# A minibinder on a DUF302 domain

The starting design was an 89-residue helical minibinder, modelled with helices 2 and 5 against a DUF302 domain-containing protein from an Ignavibacteria bacterium. The structures, and every gain or loss in binding, were computed rather than measured.

Target: MNYTIQLNKKFDEVLKEIEAVTEKYSFRIQHIHNVSDILKEKGFDIDRYAIIEICNPRFAFAVLSKNKNYGSILPCKLLLYEKEGKLFLSAPNPLEVVEKLEMNDIKEITQQVEQIIKDILLELEK

Starting design: MEELIEAFRRMSLESQETVLKVMRELNDFQIESDEDLDRLHAALVEKFGLSEEEAALVRAIMEVARKNTAAFFQLEHQFIRIDVAKERQ

Predicted starting complex, target first:
Amino acid sequence: MNYTIQLNKKFDEVLKEIEAVTEKYSFRIQHIHNVSDILKEKGFDIDRYAIIEICNPRFAFAVLSKNKNYGSILPCKLLLYEKEGKLFLSAPNPLEVVEKLEMNDIKEITQQVEQIIKDILLELEK
Amino acid sequence: MEELIEAFRRMSLESQETVLKVMRELNDFQIESDEDLDRLHAALVEKFGLSEEEAALVRAIMEVARKNTAAFFQLEHQFIRIDVAKERQ
Repeated sequence: MNYTIQLNKKFDEVLKEIEAVTEKYSFRIQHIHNVSDILKEKGFDIDRYAIIEICNPRFAFAVLSKNKNYGSILPCKLLLYEKEGKLFLSAPNPLEVVEKLEMNDIKEITQQVEQIIKDILLELEK
Repeated sequence: MEELIEAFRRMSLESQETVLKVMRELNDFQIESDEDLDRLHAALVEKFGLSEEEAALVRAIMEVARKNTAAFFQLEHQFIRIDVAKERQ
């Protein structure tokens, strides 16, 4: 379901790099949710975890132009988290999501975006 | 598609960087007609100071972007990969 890689980097190093890498591939960060920080403020202690929302306006427009309810797959998300002393970067496999939701009229554009997202992850792995 | 990729590959590093900047900007608007394309192309030529060769390639890219969004993403991704591969060398 998700394309997940283990990173040999520190969490904060990835946060410093991710804006430039996503912009190289024509995606912009809309927001970074520091989920573990928010939960810690409420007394829920979990390993460090961030949700990174990325957007390409042409893709978003193409998706929403097919069906307003397809907005449920937007924005694209990257998951950055620590687990057992290791750092992971994960994204839903967009084509599998679209296939399971039977969004057949956006498969072709989603396939291209999937390849781009995989390259973003691989670039951050380096 | 291969013809545009080869045209880009043959360009100087400076021209490739300029074309990629233009392609990134193409993600921020739609091209709805031939009149829109002509107007937007002229604006991009002026904004980025495009050479004749760069302007011709950008126009071809804009024709792709207008008619086939998936092909545009494929094309942009291949150009990005070419640029990234050169950074490693």

The binder's helix 2 and the following loop lay along target N56 and R58, while helix 5 ran from target I109 past Y25 and D119. Each round changed binder residues in the working design, the best so far, and changes were carried forward only where stated.

## Helix 5 and the neighbouring loop

Round 1 made F73->Y and I80->S. F73 had nestled among target N56, R58, F59, Q112 and V113, and I80 against target Y25. Given these changes, the variant was expected to fall far short of the working design in binding. No reliable pose emerged. Making both hydrophobic contacts more polar may have been costly.

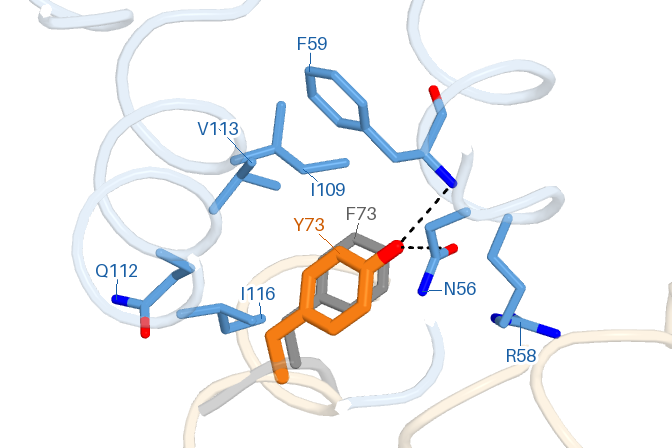
F73->Y beside target N56, R58, F59 and V113, with the old side chain gray, the new one orange and target residues blue. Throughout, dashed lines are the polar contacts of just the one model drawn; the discussion ignores those that don't recur across predictions.

Round 2 combined Q74->E and I80->M, at residues touching target Q112 and Y25 respectively. The variant's predicted affinity was lower than the working design's. Both replacements kept their partners, but binder H77 left target Y25 and binder R88 left target K126, suggesting a looser fit along helix 5.

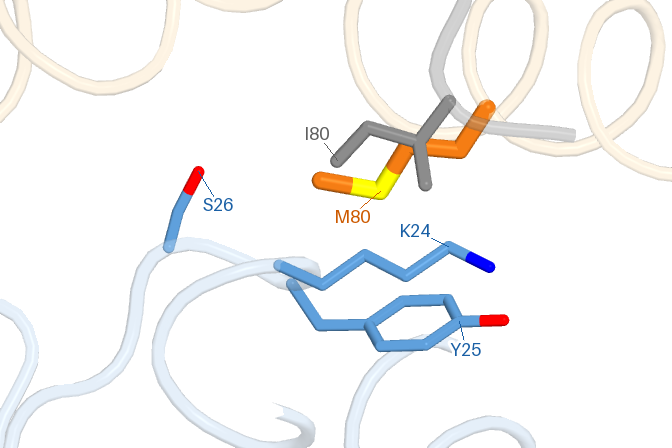
I80->M beside target K24, Y25 and S26.

Round 3 paired K21->E, which had no steady target contact, with Q30->P, where glutamine had rested on target F61. With these changes, predicted affinity stayed about where it was. Proline gave up F61 and only grazed target R58, which binder N27 now leaned on. The F61 contact appeared dispensable in this setting.

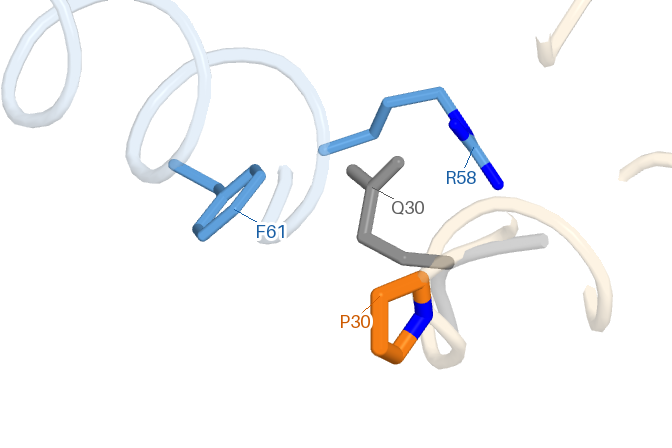
Q30->P beside target R58 and F61.

Round 4 introduced Q74->V and I80->V, again opposite target Q112 and Y25. The variant was expected to bind less well than the working design. The valines retained those contacts, but binder N27 lost its packing on target N56 and its backbone hydrogen bond to R58. That distant shift may have outweighed new contacts made by binder T69 and F73.

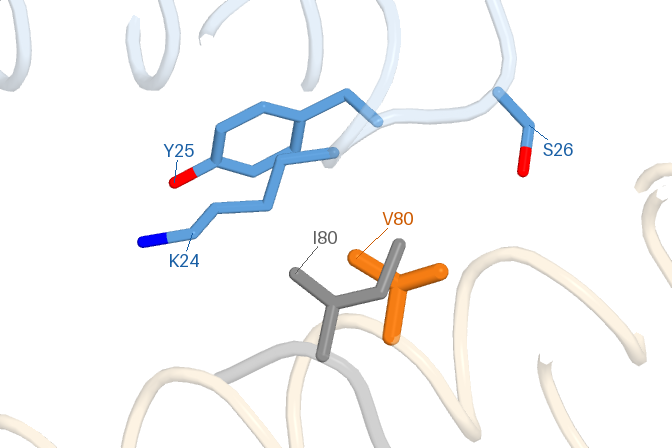
I80->V beside target K24, Y25 and S26.

## Around target N56 and R58

Round 5 made N27->M and I80->L. N27 had hydrogen-bonded to target N56 and, backbone to backbone, to R58, while I80 had touched target Y25. Modelled affinity was far lower, and the binder could not be placed with confidence. Methionine cannot reproduce asparagine's amide hydrogen bonds, a plausible cause, though leucine may have contributed.

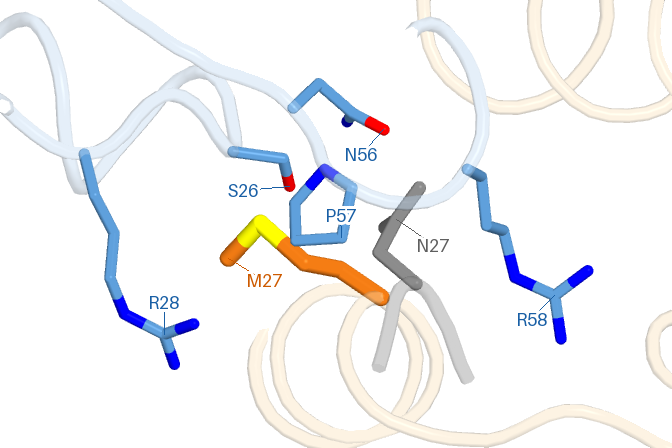
N27->M beside target S26, N56 and R58.

Round 6 tried F73->L, in the pocket by target F59, and I80->F, opposite target Y25. With this pair, predicted affinity fell. F80 still met Y25, but L73 reached only target I109 and Q112, and binder N27 again lost its backbone bond to target R58. Leucine probably filled the pocket less completely than a ring.

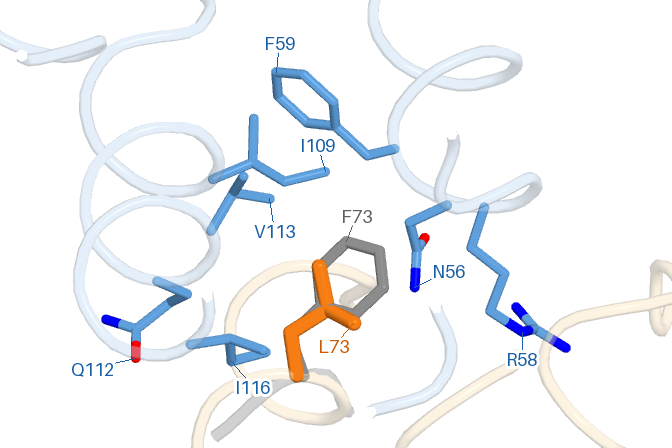
F73->L beside target F59, I109, Q112 and V113.

Round 7 joined Q30->M and F72->V, whose original side chains lay on target F61 and R58 respectively. Given both, the variant was expected to trail the working design by a wide margin. It had no dependable pose to inspect, but valine may have been too small to cover the arginine as phenylalanine had.

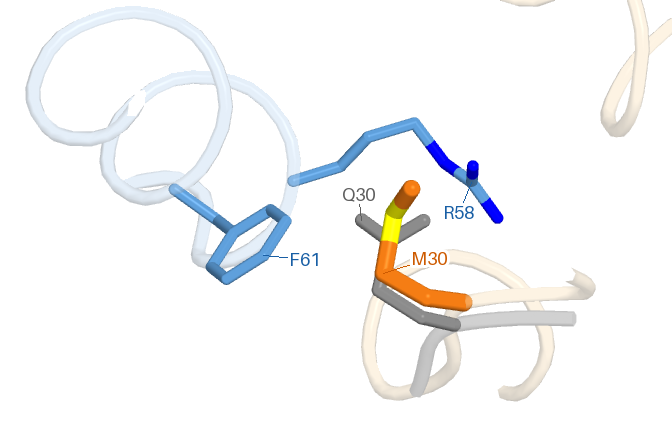
Q30->M beside target R58 and F61.

Round 8 returned to F73->Y in the target F59 pocket, adding E87->D. E87 had formed a salt bridge with target K24, close to the like charge of target E123. Predicted affinity was far below the working design's. Y73 packed broadly and hydrogen-bonded to target N56 and the F59 backbone, whereas the shorter D87 held no steady contact. The lost bridge or the cost of burying a hydroxyl could have been responsible.

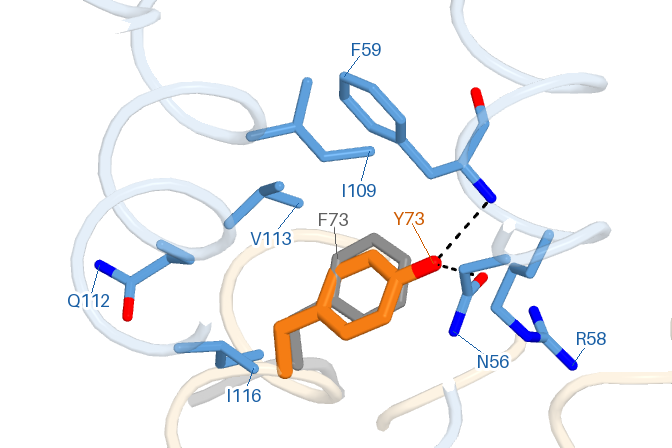
F73->Y beside target N56, R58, F59 and I116.

Round 9 made F29->Y and A65->I, at residues that both hydrogen-bonded to target R58 through their backbones. With these changes, computed affinity dropped. Y29 kept its bond, I65 packed on R58 instead, and binder F73 shifted from target V113 to I109. Added bulk may have disturbed the arginine's polar surroundings.

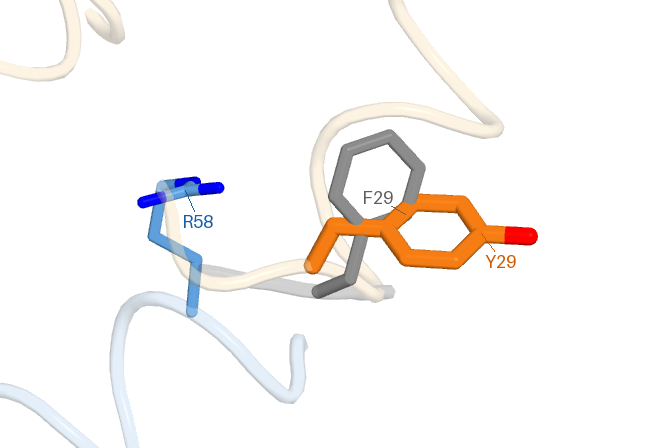
F29->Y beside target R58.

Round 10 combined D28->N and T69->D. D28 had formed a salt bridge with target R28, and T69 had packed on target R58 and I109. The variant was expected to surpass the working design in binding, and both changes were carried forward. N28 gave up its bridge and merely brushed target P57, while D69 formed a salt bridge with R58. A carboxylate plausibly suited this enclosed arginine, although neither change was tested alone.

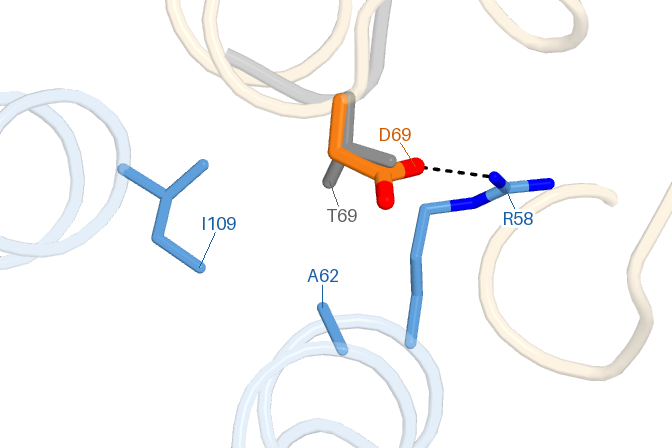
T69->D beside target R58, A62 and I109.

Round 11 paired N27->L, at the residue bonded to target N56 and R58, with D38->E, which had no steady target contact. The variant's predicted affinity was much lower. L27 packed on R58 but lost both hydrogen bonds, and E38 remained uninvolved. The missing amide was the likelier cause.

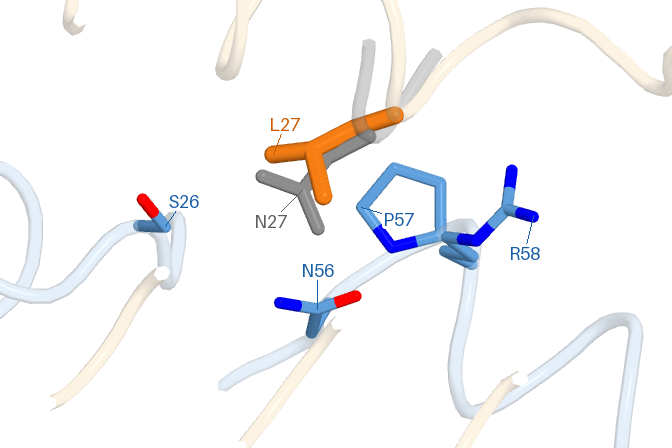
N27->L beside target S26, N56, P57 and R58.

## Around target S26 and D119

Round 12 made R24->N and H77->R. Binder R24 had hydrogen-bonded to the backbone of target E23 and K24. H77 had packed on target Y25, Q115 and I116 and hydrogen-bonded to D119. With these changes, predicted affinity rose, and the variant became the working design. N24 kept the E23 bond and added bonds to target S26 and R28, which binder N27 and N28 respectively also engaged. R77 left Y25 but kept its other packing and formed a salt bridge with D119. The richer polar network, the charge pair or both could explain the gain.

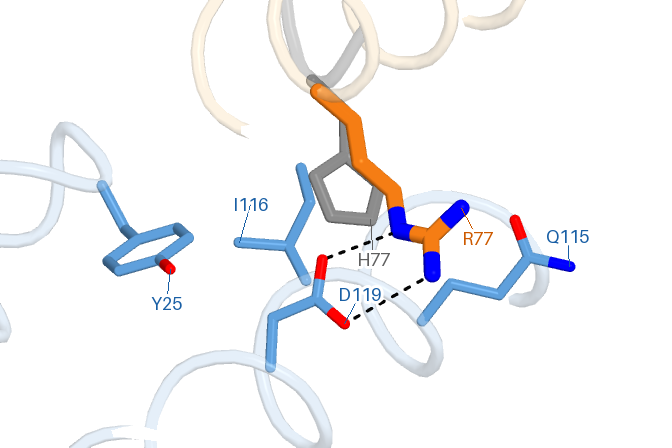
H77->R beside target Y25, Q115, I116 and D119.

Round 13 introduced N27->L and F73->I. N27 now bonded to target S26 as well as N56 and R58, and F73 filled the pocket by target F59, V113 and I116. The variant was expected to bind far less well than the working design. L27 only packed on S26, I73 touched just target F59, I109 and Q112, and binder N24 lost part of its network. Both sites seemed to have loosened.

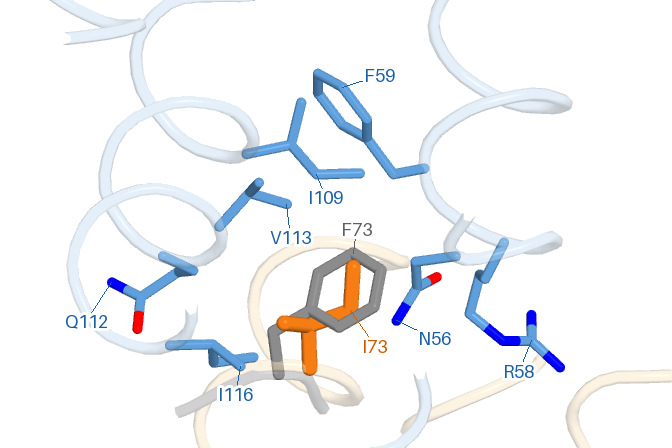
F73->I beside target F59, I109, V113 and I116.

Round 14 tried N24->K and V84->I. N24 had linked target E23, S26 and R28, while V84 had skimmed target K24, Y25 and E123. Modelled affinity was lower. I84 settled against target K24 and Y25, but the new lysine kept only the E23 backbone bond. Like the original arginine, it was perhaps too long and too positive to sit well beside target R28.

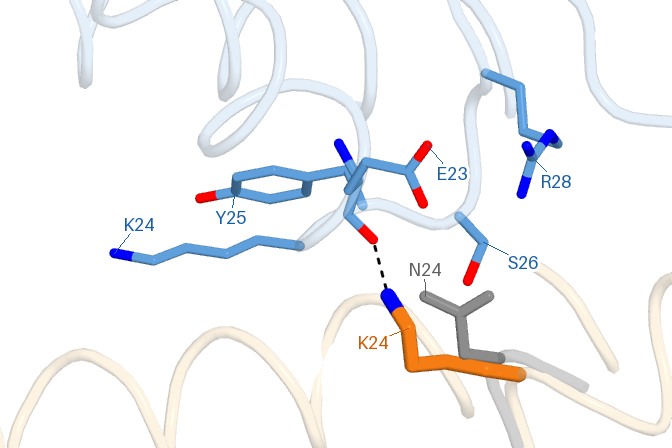
N24->K beside target E23, S26 and R28.

Round 15 combined N27->L with E76->D. Both original residues had hydrogen-bonded to target S26, and N27 also to N56 and R58. With these changes, predicted affinity fell steeply. D76 kept its S26 bond and L27 its backbone bond to R58, but the amide's bonds vanished and binder N24 lost contacts. Backbone pairing alone was apparently insufficient.

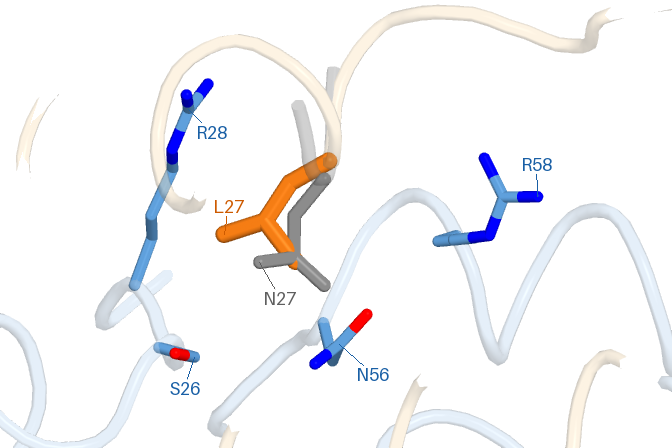
N27->L beside target S26, R28, N56 and R58.

Round 16 made Q30->D and R77->H. Q30 had touched target F61 and bonded to R58, while R77 had paired with target D119. Given these changes, the variant was expected to fall short of the working design. D30 kept only F61, H77 regained target Y25 but reduced the salt bridge to a hydrogen bond, and binder N24 lost contacts. Weaker charge pairing was one possible cause.

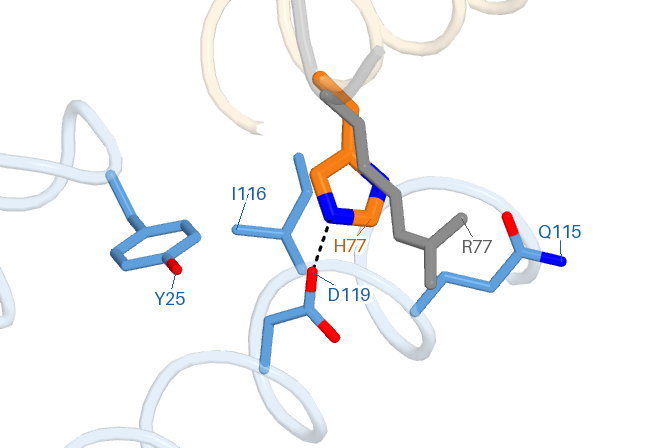
R77->H beside target Y25, Q115, I116 and D119.

Round 17 joined E76->D and R77->H, at neighbours that had bonded to target S26 and D119 respectively. Predicted affinity was far lower, with no trustworthy pose. Each replacement had kept a hydrogen bond in an earlier variant, so shortening both together may have left too little reach.

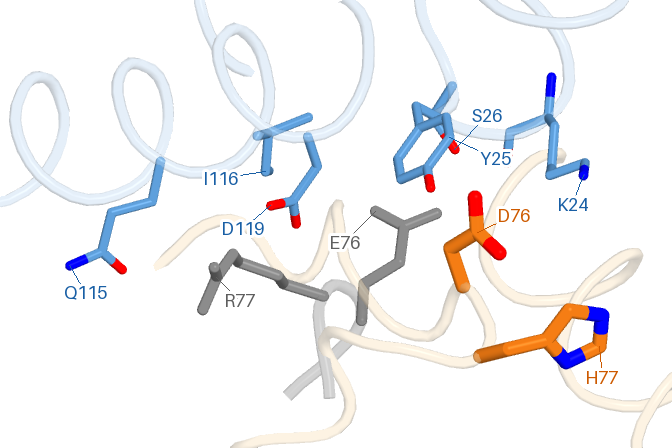
R77->H and E76->D laid onto the working design's pose, beside target Y25, S26 and D119.

Round 18 paired N27->L, in the network with target S26, N56 and R58, and F72->L, where the ring had covered R58. With these changes, computed affinity fell sharply. L72 still touched R58, and L27 packed on S26 and bonded to N56 through its backbone, but binder N24 and N28 each lost a bond to target R28. Removing the amide again seemed to unsettle its neighbours.

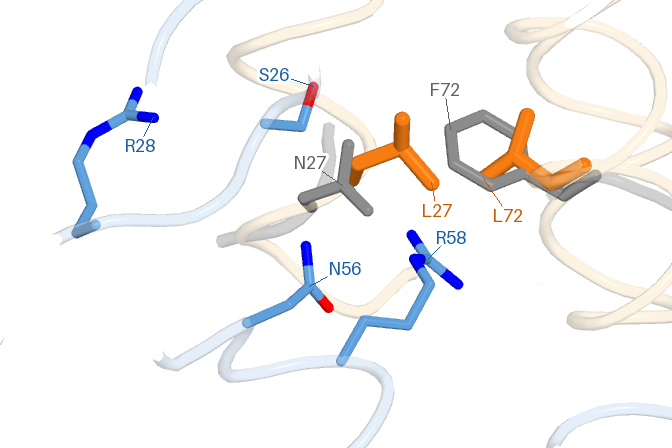
N27->L and F72->L, with target S26, R28, N56 and R58.

## What the target favors

The best design was that of round 12, carrying R24->N, D28->N, T69->D and H77->R. It had a confidently modelled interface and was predicted to bind far better than the start.

Final design: MEELIEAFRRMSLESQETVLKVMNELNNFQIESDEDLDRLHAALVEKFGLSEEEAALVRAIMEVARKNDAAFFQLERQFIRIDVAKERQ

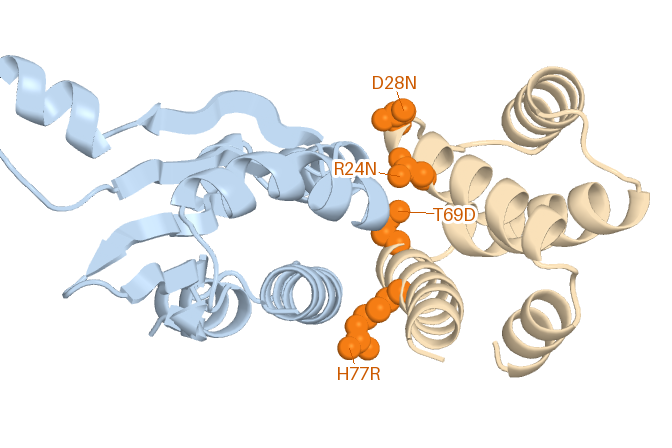
The final complex, with the target pale blue, the binder pale orange and the changed side chains as orange spheres.

The predictions favored a hydrophobic core framed by well-matched polar groups. In the binder, that meant phenylalanine at 73 in the target F59 pocket, phenylalanine at 72 on target R58, and isoleucine at 80 on target Y25. Compact amides at binder positions 24, 27 and 28 suited the stretch formed by target S26, R28 and N56. Binder D69, R77 and E87 supplied opposite charges to target R58, D119 and K24 respectively, while binder E76 bonded to target S26.

Changes always came in pairs, so the evidence was firmest where a pattern recurred. The predictions argued most strongly against a hydrophobic residue at binder position 27 and against tyrosine or aliphatic residues at 73. More tentatively, they disfavored replacing I80, placing a long positive side chain at 24, and shortening the polar side chains at 76, 77 and 87.